The target is the uncharacterized protein YjcQ from Bacillus subtilis.

Target sequence: MNKDKLRYAILKEIFEGNTPLSENDIGVTEDQFDDAVNFLKREGYIIGVHYSDDRPHLYKLGPELTEKGENYLKENGTWSKAYKTIKEIKDWIK

Starting minibinder: SEEERQEYYAKMAKIEVEFAKAFKVFKNSSSKKEKEEARKKLQDLYKETVQLFADGVPDDELEKLKSSLKKSVKKAQ

In silico complex, binder last:
Amino acid sequence: MNKDKLRYAILKEIFEGNTPLSENDIGVTEDQFDDAVNFLKREGYIIGVHYSDDRPHLYKLGPELTEKGENYLKENGTWSKAYKTIKEIKDWIK
Amino acid sequence: SEEERQEYYAKMAKIEVEFAKAFKVFKNSSSKKEKEEARKKLQDLYKETVQLFADGVPDDELEKLKSSLKKSVKKAQ
């Protein structure tokens, strides 16, 4: 697994204001999502994570990128096209 | 590595075949039950595609996959 790509996707969604955000919105497992969110919070990429039922939650209000999180998006901007390409497939199924 | 390439090529080929079949049913079936079952199958296939992204499949290979799926969408119309 390339953990950095999933971390990028979560940061991108938060940056674009697409909260609330869960594993089902992205299309990964609970474990994959929770590992990524816990990493991002622990390492200082995001703030405003709430914990309930022993899981991190990204509610509508609260989640924000730190400057470190914004720099991460900038440094990995080449993944923006691939991630958006995959998300278009979701729109075809609606 | 070549082993990694063979693994995701097999997954991509499976997704391409199953997506084409399910999308045709999703768009063209007269049965509401069949359309909903196809829609759920398509959602599962979408999640498999996101898993390929999360597993580190090269971006140009993901673009090829999307292009193939888009052809299936156009043929179903």

All structures and changes in binding described here are computed predictions, not laboratory measurements.

The first mutant changes L to I at position 69 and K to V at position 70, and is expected to be a weaker binder than the starting design, which remains the reference. In the binder's third helix, L69 rests against target I89 and K70 lies along target W92. The mutant cannot be placed reliably on the target, so its contacts are unknown. Both new side chains branch close to the backbone, which may cost reach and helix stability.

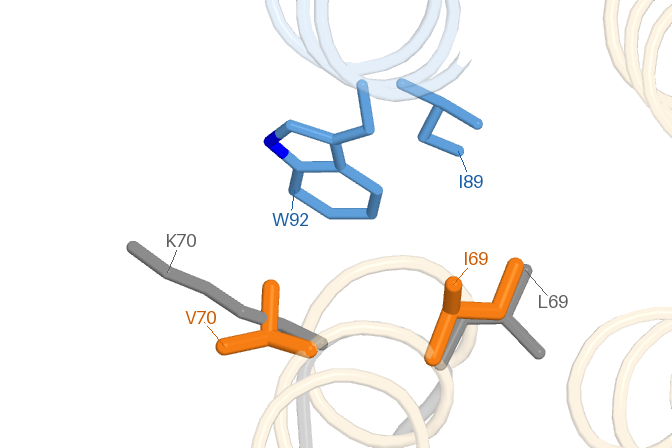
The edits L to I at position 69 and K to V at position 70, with old side chains in gray, new ones in orange, and target I89 and W92 in blue. These views use one predicted model apiece and draw its polar contacts as dashes; a bond that most other predictions lack is treated as absent in the text.

Changing G to D at position 56 gives what is expected to be a stronger binder. The glycine, in the loop after the second helix, only grazes target N2 and K5. Aspartate sits against N2, hydrogen-bonds to it and forms a salt bridge with K5, while binder D59 gives up its own bridge to that lysine. A carboxylate that serves both an amide and a positive charge probably explains the gain. This mutant becomes the reference.

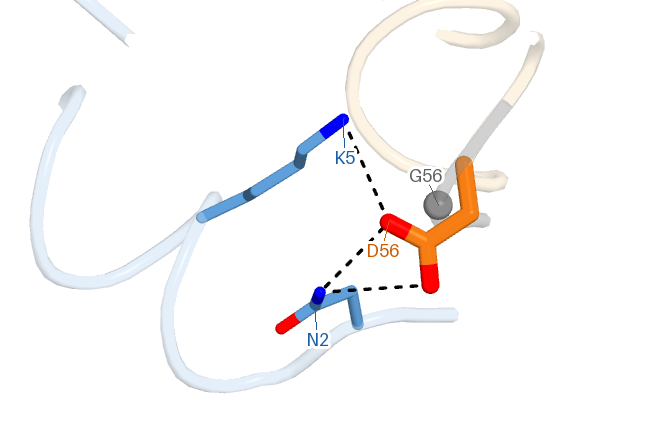
G to D at position 56, with target N2 and K5.

With F to W at position 26 and K to H at position 66, predicted binding is about the same. In the first helix, the larger ring extends from target I93 to W92 and K94. In the third, histidine trades the salt bridge with target E88 for a hydrogen bond and leaves I89. Gains and losses may cancel, and neither edit is kept.

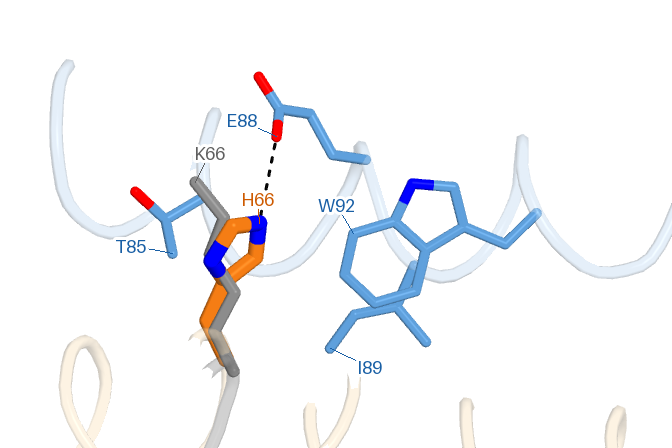
K to H at position 66, with target T85, E88, I89 and W92.

A mutant carrying K to L at position 47 and Q to N at position 51 is expected to be a much weaker binder and is discarded. In the reference's second helix, K47 hydrogen-bonds to target N24 and lies against G27, while binder Q51 only skims the surface. No dependable complex emerges for the mutant. Leucine cannot make a side-chain hydrogen bond, a plausible cost, though the edits are not separated.

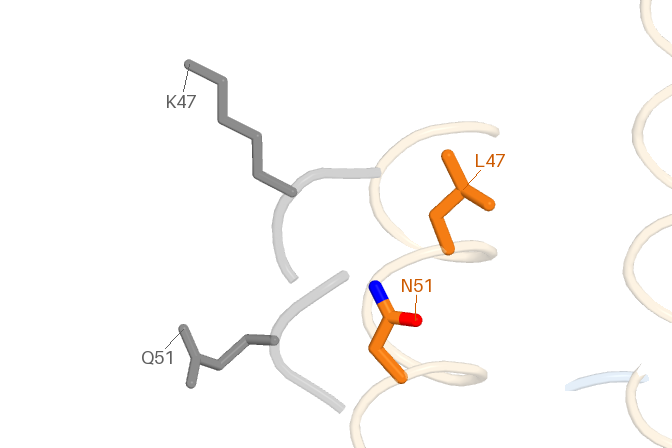
K to L at position 47 and Q to N at position 51, with the old binder laid onto the new pose.

The edits K to R at position 47 and F to W at position 53 leave expected binding essentially unchanged. Arginine stays against target G27 and hydrogen-bonds to the backbone of N24. Tryptophan, late in the second helix, keeps target K5, W79, Y83 and I86 as neighbors and exchanges A82 for A9. This largely nonpolar pocket seems to accept either aromatic ring. The reference stands.

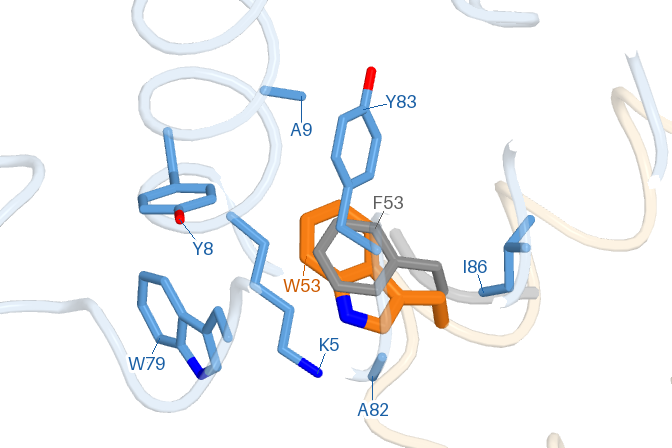
F to W at position 53, among target K5, Y8, A9, W79, A82, Y83 and I86.

On its own, K to R at position 47 is expected to make neither a stronger nor a weaker binder, and it is not adopted. Arginine reproduces lysine's hydrogen bond to target N24 and its contact with G27, as suits another long, positively charged donor.

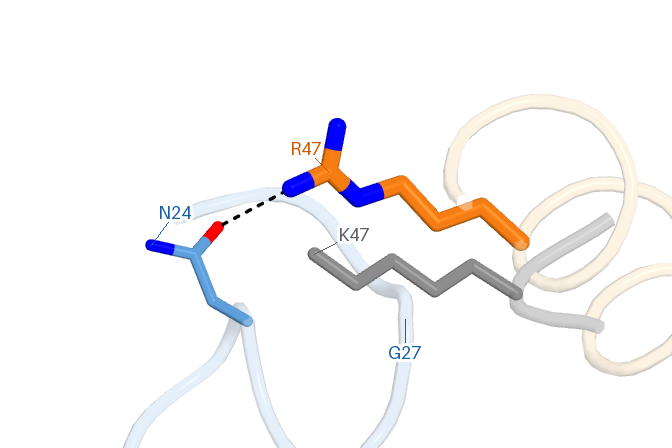
K to R at position 47, with target N24 and G27.

A much weaker binder is expected from L to Y at position 42 together with F to D at position 53. In the reference, which is retained, L42 of the second helix touches target I93, and binder F53 sits among target K5, W79, A82, Y83 and I86. The mutant's placement is too uncertain to interpret. Aspartate would put a small, charged group in a pocket suited to a ring, and tyrosine may crowd I93, so either could be responsible.

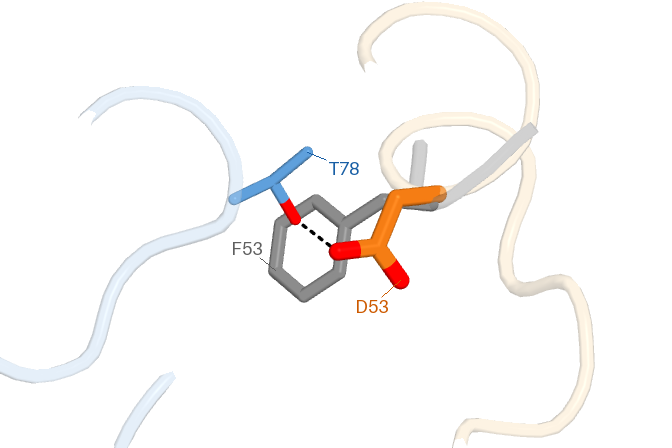
F to D at position 53, with target T78 and the old binder laid onto the new pose.

Combining V to I at position 50 with V to A at position 73 is expected to give a weaker binder, so both are dropped. Isoleucine in the second helix adds target Y83 to valine's contacts with I26 and I86, but neighboring binder F53 loses its hold on I86 and its backbone hydrogen bond to target K5. Alanine in the third helix no longer reaches target W92. Crowding at one site or lost cover at the other could account for the decline.

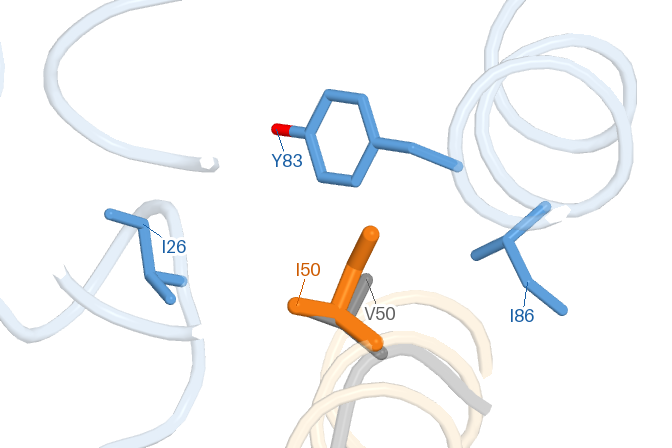
V to I at position 50, with target I26, Y83 and I86.

The mutant with A to S at position 54 and V to I at position 57 is expected to be a weaker binder and is set aside. Serine keeps alanine's contact with target M1 and its backbone hydrogen bond with N2, and binder loop position 57 has no lasting contact either way. These contacts do not explain the result, although elsewhere binder K47 loses its hydrogen bond to target N24.

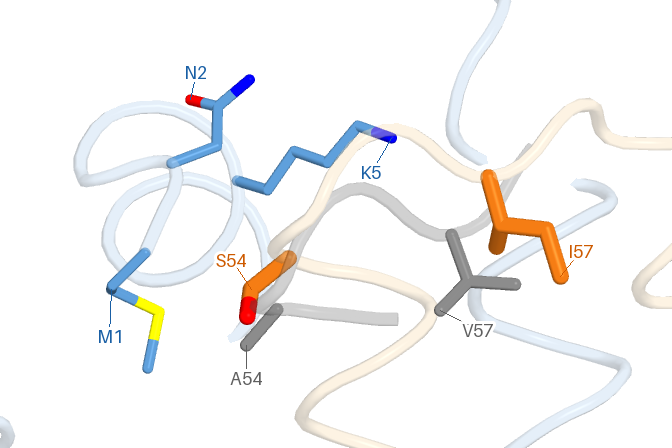
A to S at position 54 and V to I at position 57, with target M1, N2 and K5.

Together, Q to I at position 43, A to Y at position 54 and K to Y at position 66 are expected to produce a much weaker binder. In the reference, Q43 hardly meets target I93, binder A54 lies backbone to backbone with target N2, and binder K66 pairs with target E88. The mutant has no trustworthy bound arrangement. Tyrosine may be too bulky at 54 and cannot form the salt bridge at 66, but no single edit can be blamed. None is kept.

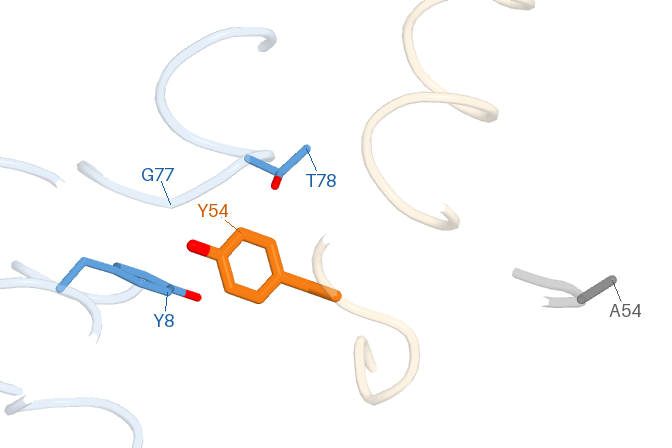
A to Y at position 54, with target Y8, G77 and T78 and the old binder laid onto the new pose.

When F to W at position 26, F to W at position 53 and K to H at position 66 come together, the mutant is expected to be a stronger binder. Binder W26 spans target W92, I93 and K94, where phenylalanine met only I93. Binder W53 gains target A9 and leaves W79 and I86, while binder Y46 and T49 close onto I86. Binder H66 hydrogen-bonds to target E88 in place of the salt bridge. Each edit has appeared in a mutant with no clear change, so small benefits may be adding up. All three enter the reference.

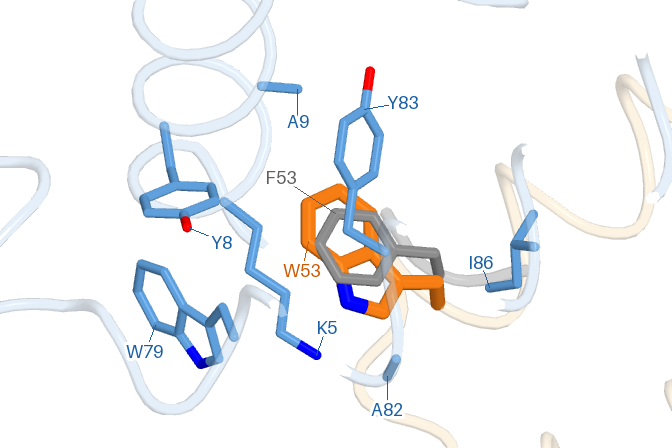
F to W at position 53, with target K5, Y8, A9, W79, A82, Y83 and I86.

Changing D to M at position 59 and H to E at position 66 is expected to yield a much weaker binder, and the reference stays. Methionine, early in the third helix, keeps target A82 and adds T85. Glutamate still lies against target T85 and W92 and gains I89, but it replaces the hydrogen bond to E88 with a nearby negative charge. Repulsion is the likeliest cause, though a cost from methionine is not excluded.

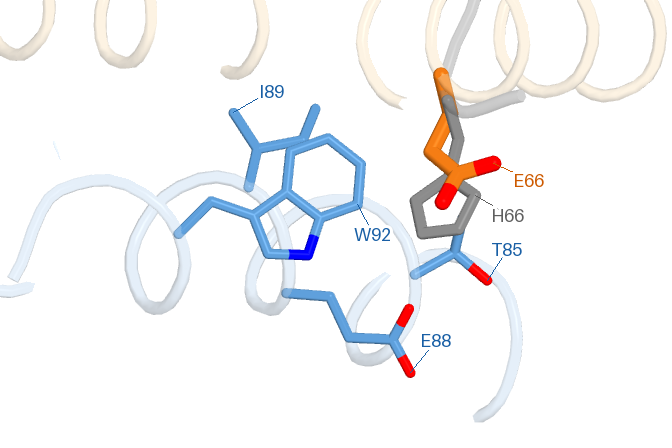
H to E at position 66, with target T85, E88, I89 and W92.

With Q to I at position 51 and K to W at position 70, a stronger binder is expected, and it becomes the reference. Isoleucine, like glutamine, only brushes target M1, G27 and V28. Tryptophan takes over lysine's contact with target W92, offering a broader nonpolar face. Elsewhere, binder K47 gains target I26 and the backbone of N24, and binder W53 reaches target Y8. The benefit may be partly indirect and cannot be assigned to either edit.

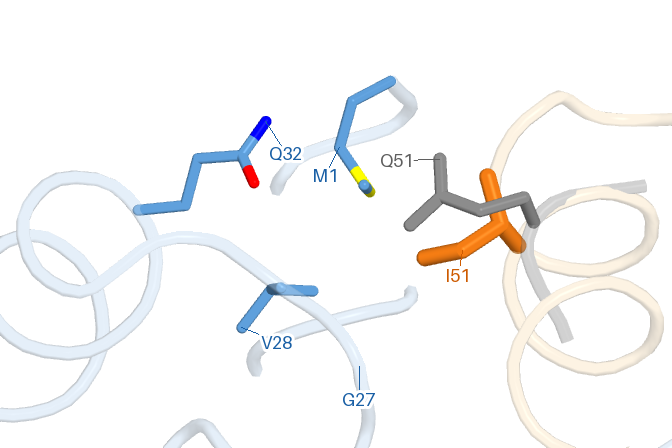
Q to I at position 51, with target M1, G27, V28 and Q32.

Made in this reference, K to R at position 47 is expected to give a weaker binder, so lysine stays. Arginine keeps the hydrogen bond to the backbone of target N24 and the contact with G27 but loses I26, and binder D55 loses its hydrogen bond to target M1. The same edit is neutral in the earlier reference, perhaps because lysine there has no I26 contact to lose.

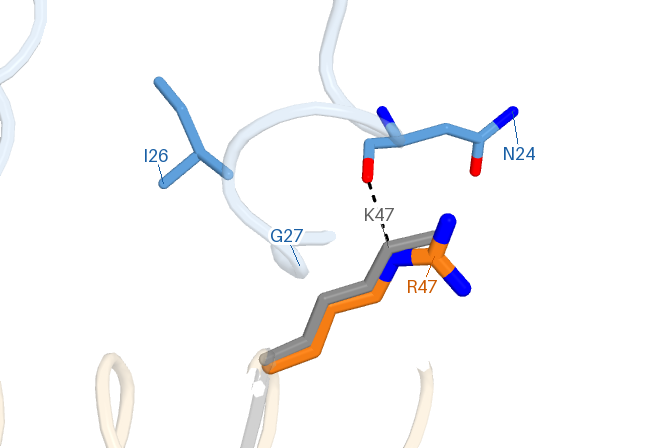
K to R at position 47, with target N24, I26 and G27.

Predicted binding holds steady after Y to F at position 46 and A to L at position 54. In the second helix, phenylalanine meets target I86, K87, I89 and K90 just as tyrosine does, suggesting that the ring matters more than the hydroxyl. Leucine preserves the backbone hydrogen bond with target N2 while its side-chain contacts shift from M1 to K5 and L6. Neither edit is carried forward.

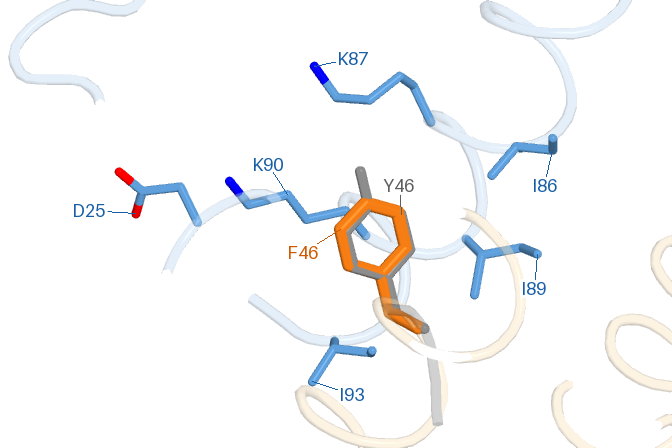
Y to F at position 46, with target D25, I86, K87, I89, K90 and I93.

The reversal D to G at position 56 is expected to make a much weaker binder. Glycine loses the hydrogen bond and packing with target N2 and the salt bridge with K5. Because the edit stands alone and mirrors the earlier gain, it is good evidence that the carboxylate anchors this loop in the modelled complex. Aspartate is retained.

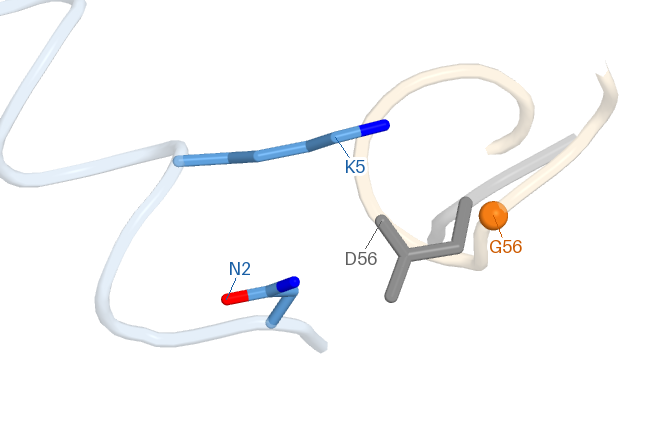
D to G at position 56, with target N2 and K5.

A mutant with Y to F at position 46, K to R at position 47 and W to K at position 70 is expected to bind about as well as the reference, which it does not replace. Each new side chain keeps its predecessor's contacts. Arginine here retains target I26, which may be why it is tolerated. Lysine still lies along target W92, suggesting that tryptophan at binder position 70 is not essential.

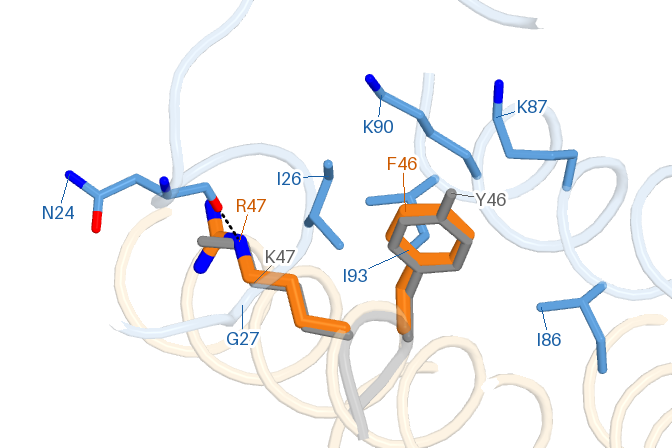
Y to F at position 46 and K to R at position 47, with target N24, I26, G27, I86, K87, K90 and I93.

From D to G at position 56, H to K at position 66 and W to K at position 70, a much weaker binder is expected. Binder K66 recovers its salt bridge with target E88 and binder K70 still touches target W92, but glycine again gives up the bonds to target N2 and K5. Since that edit alone causes a large predicted loss, it probably dominates here. The reference is unchanged.

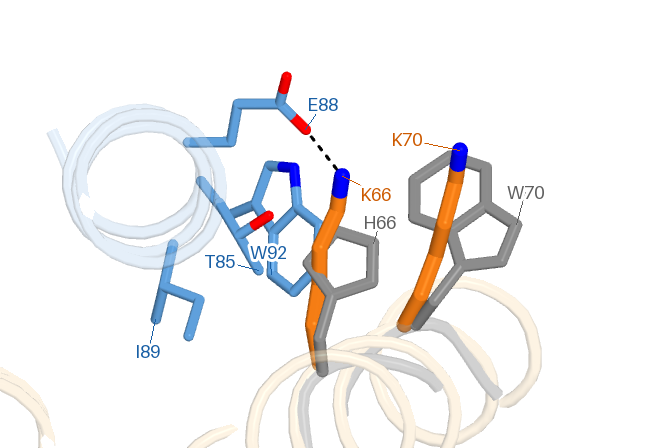
H to K at position 66 and W to K at position 70, with target T85, E88, I89 and W92.

The best design overall is this reference, which differs from the start by carrying W26, I51, W53, D56, H66 and W70. Its interface is predicted with confidence, and it is expected to be a much stronger binder than the starting design.

Final sequence: SEEERQEYYAKMAKIEVEFAKAFKVWKNSSSKKEKEEARKKLQDLYKETVILWADDVPDDELEKLHSSLWKSVKKAQ

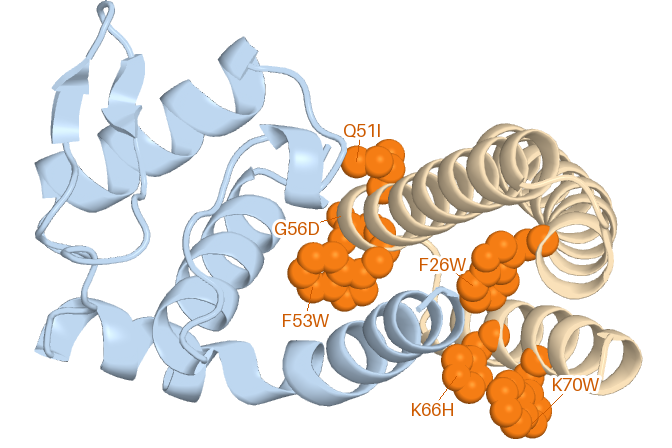
The whole final complex, with the target in pale blue, the binder in pale orange and the side chains that differ from the start as orange spheres.

The predictions most clearly favor aspartate at binder position 56, facing target N2 and K5. They also favor an aromatic ring at 53, in the pocket around target K5 and Y83, and accept tyrosine or phenylalanine at 46, against target I86, I89 and K90. The target's nonpolar patch of I89, W92 and I93 is well covered by binder W26, L42, L69, V73 and a long side chain at 70, either tryptophan or lysine. Hydrogen-bond donors suit the polar sites, with lysine the safer choice at 47 near target N24, and histidine or lysine at 66 near target E88. Binder W26, W53 and H66 are supported as a group, as are I51 and W70.

The predictions argue directly against glycine at binder position 56. With less certainty, because the edits come in combination, they also disfavor acidic residues at 53 or 66, leucine at 47, shorter side chains at 70 and 73, and tyrosine at 54, although leucine is tolerated there.